A nanobody against LptC from a Myxococcales bacterium

The starting design is a 119-residue nanobody that lies across the β-strands of its target, LptC, a periplasmic protein of the lipopolysaccharide export system. No binder described here has been made or tested, and all structures and binding effects are computed.

Target sequence: MRRLLRPLPLLAFVLASGCIFQNVGSEEKLRDAVMGYNDETRWNRMDLAQQRVVPTRRGEFRLRHHRWGREFQIADMDILDVQVSGEDQENAISIVQIRWYDQRTMLIADTIVAQEWERVTGGYILVDEQVRDGNPTLLEIPENLRPGPDAEDEAEGESAADTEIEADA

Starting nanobody: EVQLLESGGGLVQPGGSLRLSCAASGRTSSIVFMAWFRQAPGKERELVSEILLNGVIIYADSVKGRFTISRDNSKNTLYLQMNSLKPEDTAVYYCNATTLGRGGKTDYWGQGTLVTVSS

In silico complex, binder last:
């Protein structure tokens, strides 16, 4: 009890400072990841953006963004909401509205995406990004660039409500 | 786990209104999305409306301007106000909730409530 009563003023200073310093804002780290990713994709800095994507999904990320800054021009990107979930803030979702156009047609489109994040050492990493509303072409993998004939269908199906219907109890 | 119970379905004439309710119970604090789907006879289940985080709302084009989704968090209840009903709105309406936590996303479904629009 004496060790606890006097958590050693010097040791307490070090431990308290270290603990507080090590636990600086999970919310700040999430905000930085969400804002950084969306700024980087908006301005076609895909080499930076992909570093925020979980390694196993980076190939898919490149294929889904292949037309950005080329056929697709981003007119506006608005982060509508960011929320943590899980007992230790282990998961998060961001909701982003993207206004864009296909520069060949100049038709304005609107797409709402949900971005799923997981906590990792040092911040949050993107583990999934799916269209929730609007024009899904923004994130579709072109048929001639898919890594296999079944990957595009699974990604579209899992982002849509139909997959949820099959998964219901 | 989340349990969902729909109510409010019934028979109504064209142009009429109904209000569907979906009471959620269980681990409702992990819910990140709630939605209404419907399945008409001989058709696949389709999204009607969804409420995302902080009240971002999505409607199917076929119901925009006629249907209104809302959520009362104090009662853990999702509502669908359906106005100007048409015979093509006849379907079983299902409540859906998506949770996010350890193990990823999980979807929960109610048993459905029948809406019939006919003279």
């Amino acid at each position: 009890m004496r060790r606890l009563l006097r958590p050693l003023p010097l040791l307490a200073f070090v431990l308290a400072s270290g603990c507080i310093f090590q636990n600086v804002g999970s919310e700040e780290k999430l905000r930085d990841a969400v804002m950084g990713y969306n700024d980087e994709t908006r301005w076609n800095r895909m080499d930076l953006a992909q570093q925020r994507v979980v390694p196993t999904r980076r190939g898919e990320f490149r294929l889904r963004h292949h037309r950005w800054g080329r056929e697709f021009q981003i007119a506006d990107m608005d982060i509508l909401d960011v929320q943590v979930s899980g007992e230790d803030q282990e998961n998060a979702i961001s909701i982003v509205q993207i206004r864009w156009y296909d520069q060949r047609t100049m038709l304005i489109a609107d797409t709402i995406v949900a971005q799923e994040w997981e906590r990792v050492t040092g911040g949050y990493i993107l583990v999934d990004e799916q269209v929730r509303d609007g024009n899904p072409t923004l994130l579709e993998i072109p048929e001639n660039l898919r890594p296999g004939p079944d990957a595009e269908d699974e990604a579209e199906g899992e982002s849509a409500a139909d997959t949820e219907i099959e998964a219901d109890a | 786990e989340v349990q969902l119970l729909e109510s409010g379905g019934g028979l109504v004439q064209p142009g009429g209104s109904l209000r569907l309710s979906c009471a959620a119970s269980g681990r409702t604090s992990s819910i990140v999305f709630m939605a209404w789907f419907r399945q008409a006879p001989g058709k696949e289940r389709e999204l009607v409306s969804e409420i995302l985080l902080n009240g971002v709302i999505i409607y199917a084009d076929s119901v925009k301007g006629r249907f209104t989704i809302s959520r009362d968090n104090s009662k853990n209840t999702l509502y669908l106000q359906m106005n100007s009903l048409k015979p093509e709105d006849t379907a079983v309406y299902y409540c859906n909730a998506t949770t996010l936590g350890r193990g990823g996303k999980t979807d929960y479904w109610g048993q459905g409530t029948l809406v019939t629009v006919s003279s």

Residues are numbered sequentially along each chain, not by an antibody scheme. In CDR1, Val32 and Phe33 rest on the target's Ile93, and Phe33 also touches the target's Arg132, which forms a salt bridge with Glu50 of CDR2. The rest of CDR2 spreads over target residues Leu80, Asp81, Gln83, Ile93, Ile95, Arg132 and Asp133. In CDR3, Leu100 lies against the target's Asn91 and Ile93 and makes a backbone hydrogen bond to its Ser85. Each candidate carries one or two nanobody substitutions and is compared with the current lead, initially this design.

The first candidate is Leu100Val, and its predicted affinity decreases sharply. The model no longer places the nanobody reliably. Valine is shorter than leucine and branches next to the backbone, so it may fail to reach the target's Asn91 and Ile93.

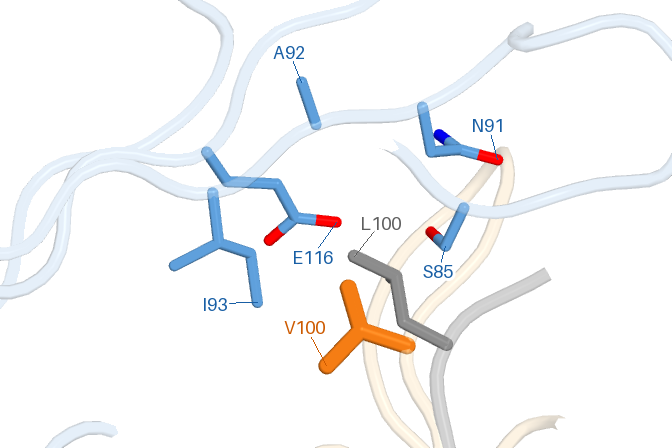
Leu100Val overlaid on the earlier pose near target Ser85, Asn91 and Ile93, with the old side chain gray, the new one orange and target residues blue, as in all close-ups. These views use one predicted model apiece and draw its polar contacts as dashes; the text counts only contacts that most of the models share.

Thr98Tyr, also in CDR3, appears in the computation to compromise binding severely. Thr98 has no steady target contact, yet with tyrosine the pose becomes uncertain. Contacts do not explain this, though a large ring could disturb the loop's shape.

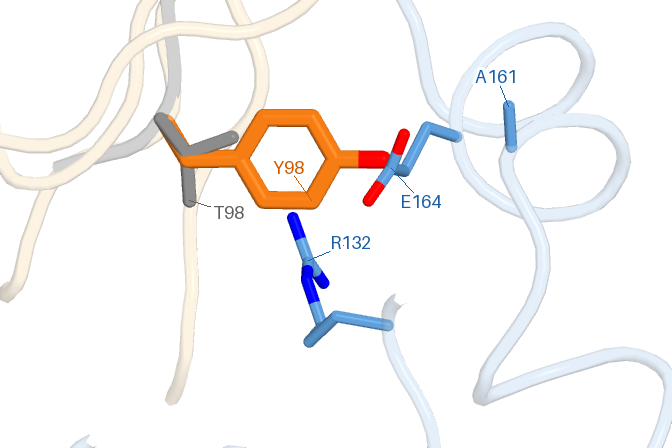
Thr98Tyr overlaid on the earlier pose, with target Arg132, Ala161 and Glu164.

The Asp107Tyr candidate's modeled affinity is lower than that of the current lead. This CDR3 aspartate also lacks a lasting contact, and the variant has no dependable placement, so the cause is unclear.

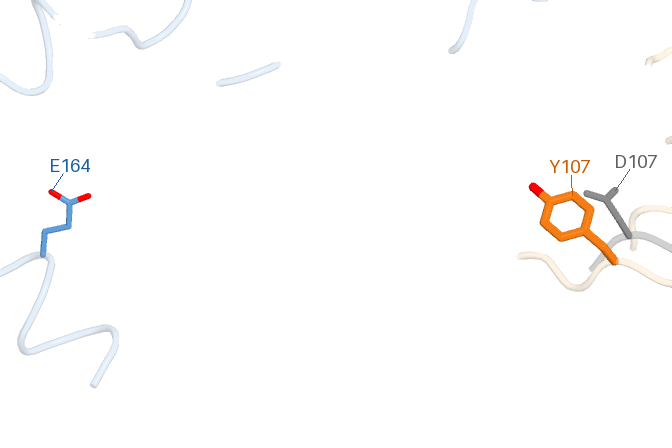
Asp107Tyr with target Glu164.

With Leu100Ala and Lys105Arg in place, predicted binding falls steeply. No clear binding mode remains. Alanine removes most of the side chain that covers the target's Ile93, while arginine keeps a positive charge near the target's Arg132. Either could contribute.

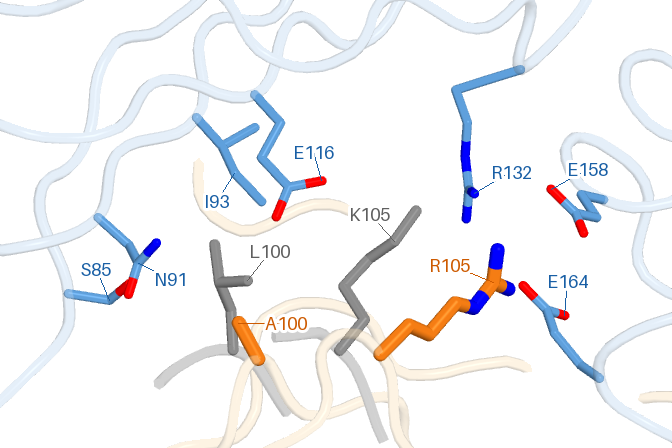
Leu100Ala and Lys105Arg overlaid on the earlier pose, with target Asn91, Ile93 and Arg132.

For Leu100His with Asp107Arg, the computed verdict is greatly weakened binding. The complex is again poorly defined. A polar ring replaces the leucine beside the target's Ile93 and a CDR3 charge is reversed, and the two effects cannot be separated.

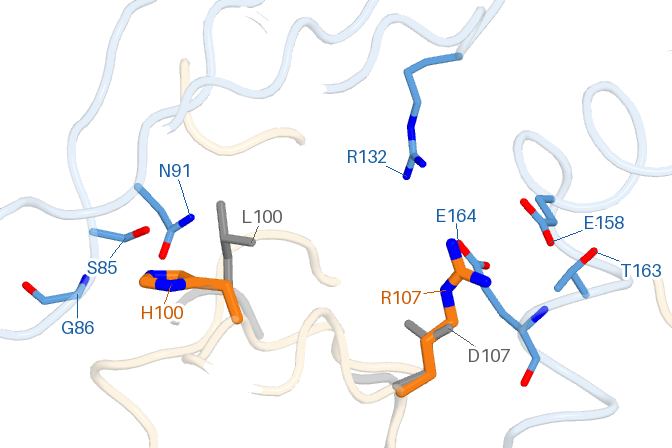
Leu100His and Asp107Arg overlaid on the earlier pose, with target Ser85, Asn91 and Glu164.

The modeled complex suggests that Phe33Val with Asp107His loosens binding considerably. The nanobody finds no settled position. Valine probably cannot span the target's Ile93 and Arg132 as the ring does, although the histidine may share responsibility.

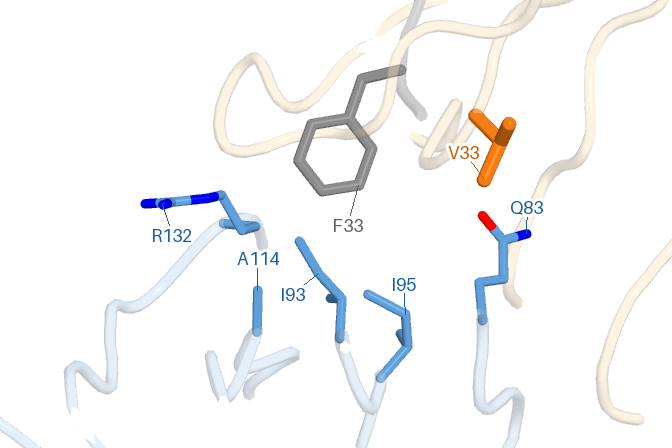
Phe33Val with target Ile93, Ile95 and Arg132.

The candidate combining Asn96Ile and Leu100Ile shows a large decrease in predicted affinity. Its placement is uncertain, and Asn96, at the base of CDR3, had no steady contact to lose. Isoleucine matches leucine in size but branches like valine, which hints that shape matters at position 100, though only the valine was tried alone.

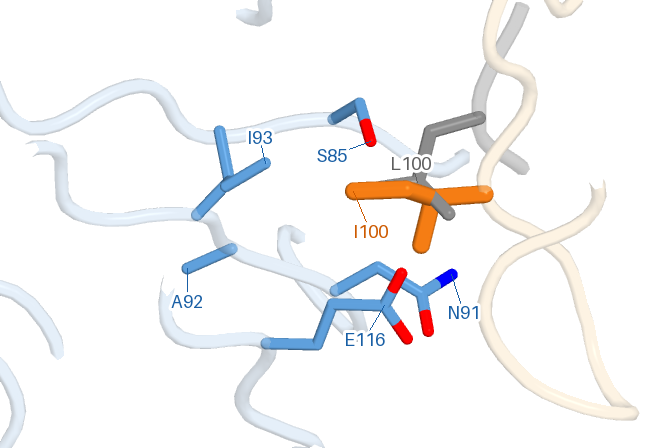
Leu100Ile with target Ser85, Asn91 and Ile93.

Arg102Lys, in CDR3, appears in the model to boost binding greatly. Arginine only grazes the target's Glu90 and Asn91, whereas lysine makes a backbone hydrogen bond to Glu90. The nanobody's Leu100 also gains contact with target Glu116, and its Lys105 forms a salt bridge with target Asp128. Since the charge is unchanged, the slimmer side chain may simply let the loop seat better. This candidate becomes the current lead.

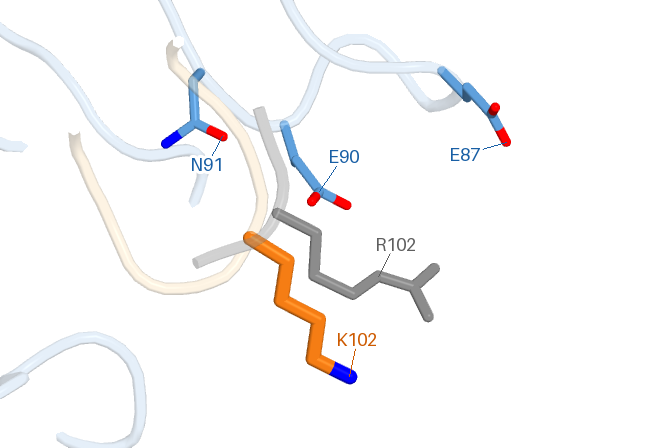
Arg102Lys with target Glu87, Glu90 and Asn91.

With Phe33Leu, the expected affinity is far lower than that of the current lead. In the lead, the ring covers the target's Ile93, Ile95 and Arg132; with leucine, the model cannot settle on an arrangement. Hydrophobicity alone seems insufficient here.

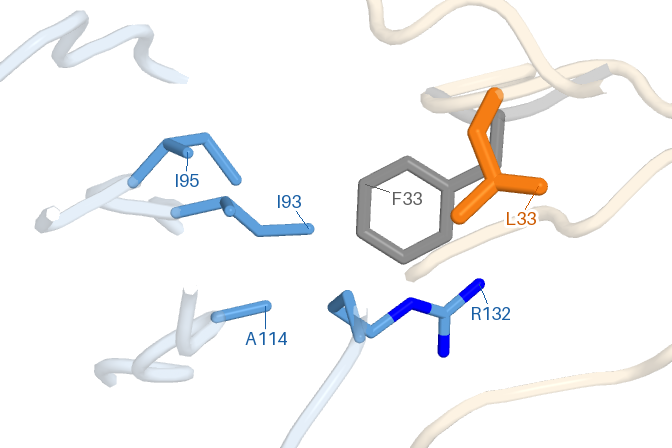
Phe33Leu overlaid on the earlier pose, with target Ile93, Ile95 and Arg132.

With Ile58Gly in CDR2, computed binding drops a long way. Isoleucine lies against the target's Arg132 and Asp133, and the variant lacks a reliable pose. Glycine removes that packing surface and may also make the backbone too flexible.

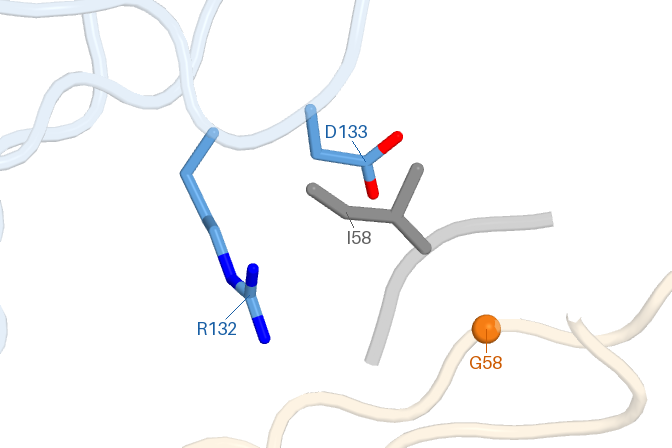
Ile58Gly with target Arg132 and Asp133.

The prediction for Leu52Phe is markedly weakened binding. This CDR2 leucine fits against the target's Ile95 and Arg132, and with phenylalanine the docking becomes doubtful. The rigid ring may be too large for the space.

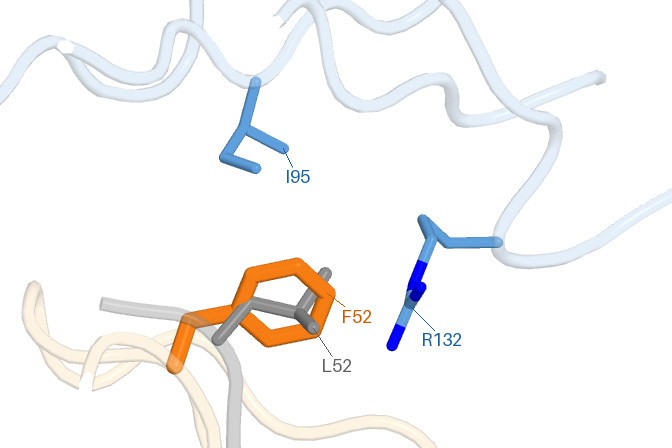
Leu52Phe overlaid on the earlier pose, with target Ile95 and Arg132.

Modeling suggests that Ser30Asn with Asn54Arg tightens binding. In CDR1, serine barely reaches the target's Ser85, while the longer asparagine hydrogen-bonds to the backbone of target Gly86. In CDR2, arginine keeps Asn54's hydrogen bond to target Gln83, packs against that residue and adds a backbone hydrogen bond to target Asp81. Both gain contacts, so neither can take sole credit, and both pass into the current lead.

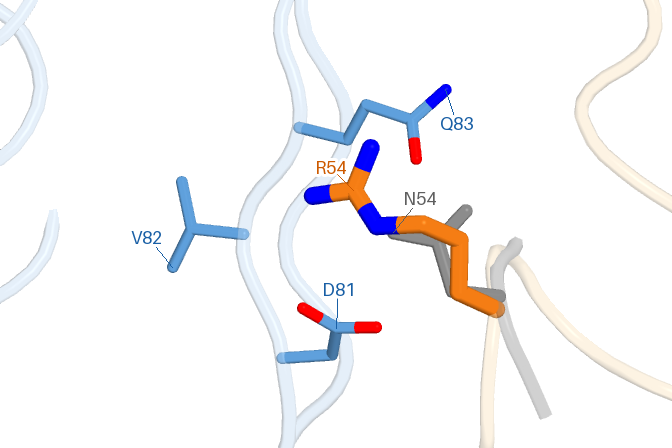
Asn54Arg with target Asp81, Val82 and Gln83.

The Leu52Tyr candidate's predicted affinity decreases heavily. Leucine's packing on the target's Ile95 and Arg132 gives way to an ill-defined complex. As with phenylalanine, an aromatic ring seems a poor fit.

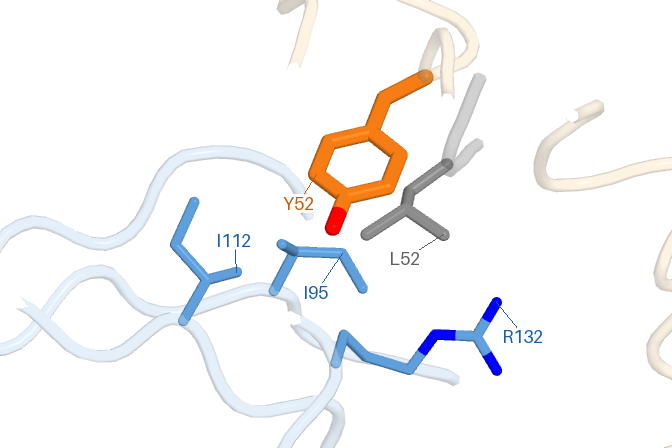
Leu52Tyr with target Ile95, Ile112 and Arg132.

Gly55Ser, in CDR2, appears in the computation to strengthen binding. Both residues only brush the target's Asp81, and the neighboring Arg54 loses its hydrogen bond and packing with target Gln83. The contacts therefore do not account for the gain, although serine might restrain the loop. The substitution joins the current lead.

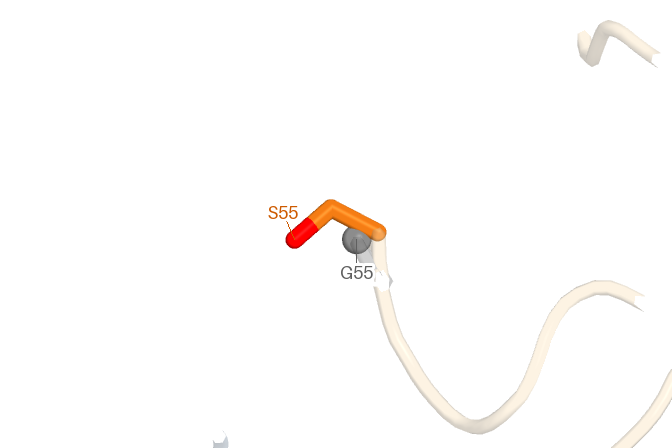
Gly55Ser, with no target residue close enough to be drawn.

The modeled affinity of Leu52Asn is much lower than that of the current lead. Asparagine leaves the target's Ile95 and Arg132 to hydrogen-bond with its Asp81 and Gln83. The nanobody's Val32, Phe33 and Arg54 gain contacts, but its Leu53 comes away from target Asp81, Val82 and Ile93. New polar bonds apparently do not repay the lost packing. Together with the aromatic candidates, this suggests that position 52 needs both leucine's size and its nonpolar character.

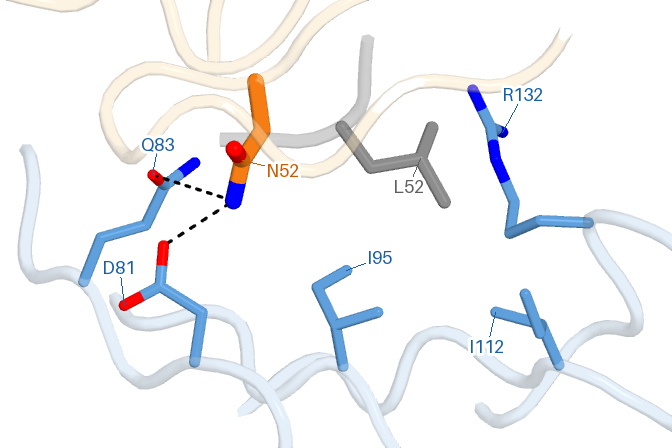
Leu52Asn with target Asp81, Gln83, Ile95 and Arg132.

With Ile58Trp in place, predicted binding falls sharply. The model cannot position the variant with confidence, and tryptophan may crowd the target's Arg132 and Asp133, where isoleucine packs. Since glycine also fares badly, an intermediate size seems to suit this site.

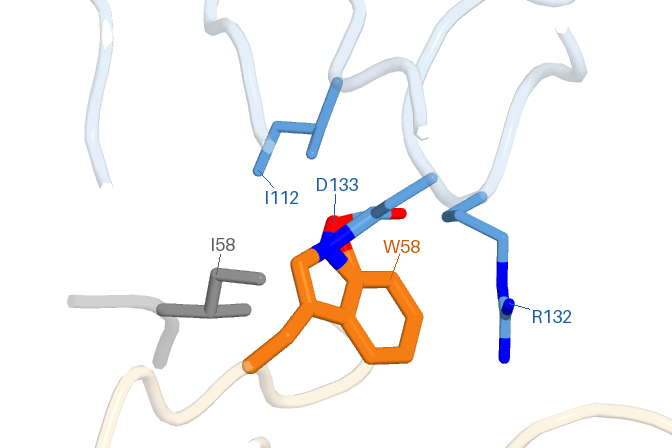
Ile58Trp with target Ile112, Arg132 and Asp133.

For Phe33Leu, now made in the updated lead, the computed result is greatly weakened binding. This time the contacts can be read: phenylalanine packs on the target's Ile93 and Arg132, while leucine merely skims Arg132. A broad, flat ring seems necessary to bridge the two.

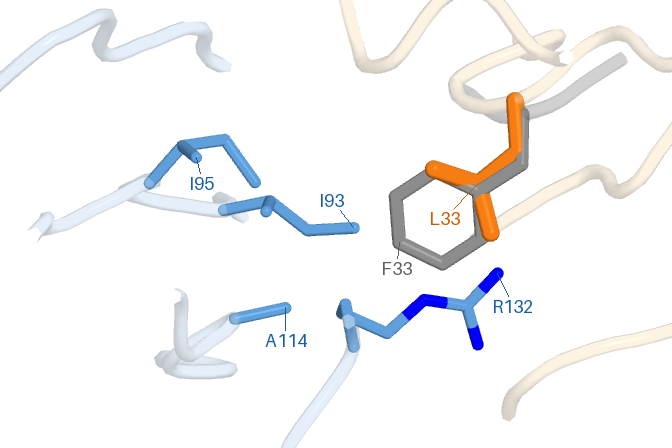
Phe33Leu with target Ile93, Ile95 and Arg132.

The modeled complex suggests that Val56Asn, in CDR2, loosens binding. Valine touches the target's Leu80 and Ile95, and asparagine retains only Ile95. A polar amide is probably a poorer partner for these two hydrocarbon side chains.

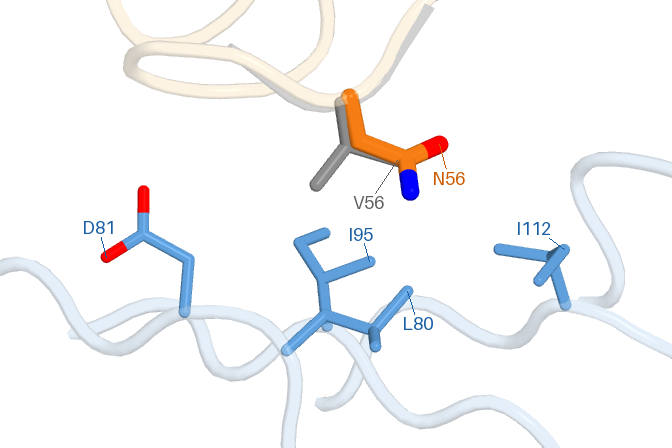
Val56Asn with target Leu80, Asp81 and Ile95.

The best design overall carries Ser30Asn, Asn54Arg, Gly55Ser and Arg102Lys. It is predicted to bind far better than the starting design, with a confidently modeled interface. Its Arg54 forms a salt bridge with the target's Asp81, while the earlier bridge from Lys105 to target Asp128 is absent.

Final nanobody: EVQLLESGGGLVQPGGSLRLSCAASGRTSNIVFMAWFRQAPGKERELVSEILLRSVIIYADSVKGRFTISRDNSKNTLYLQMNSLKPEDTAVYYCNATTLGKGGKTDYWGQGTLVTVSS

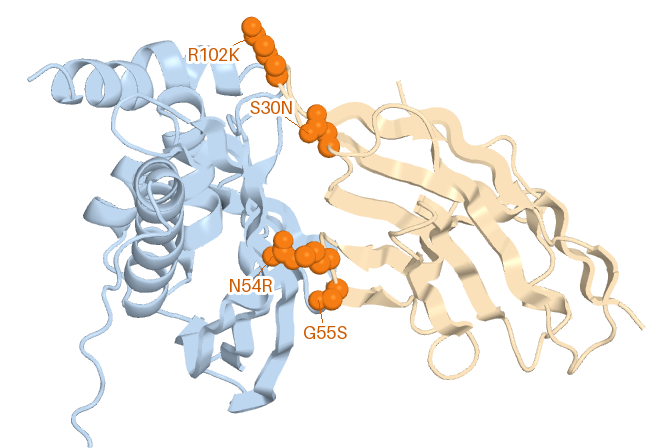
The whole final complex, with the target pale blue, the nanobody pale orange and the side chains that differ from the start as orange spheres.

The predictions favor a binder that covers the target's Leu80, Ile93 and Ile95 and the flank of its Arg132 with closely fitted nonpolar side chains. On the nanobody, that means an aromatic ring at 33, leucines at 52 and 100, a small hydrophobe at 56 and a medium one at 58. Val32, Leu53 and the salt bridge from Glu50 to target Arg132 complete this center in the model, though none was varied.

The predicted gains lie around the rim: lysine at 102 beside target Glu90, serine at 55 and, as a pair, asparagine at 30 and arginine at 54, which reach target Gly86 and Asp81. The predictions argue against shrinking 33 or 100, placing rings at 52, using glycine or tryptophan at 58, and putting a polar amide at 52 or 56. They also disfavor tyrosine at 98 or 107, a reminder that CDR3 residues can matter without steadily touching the target.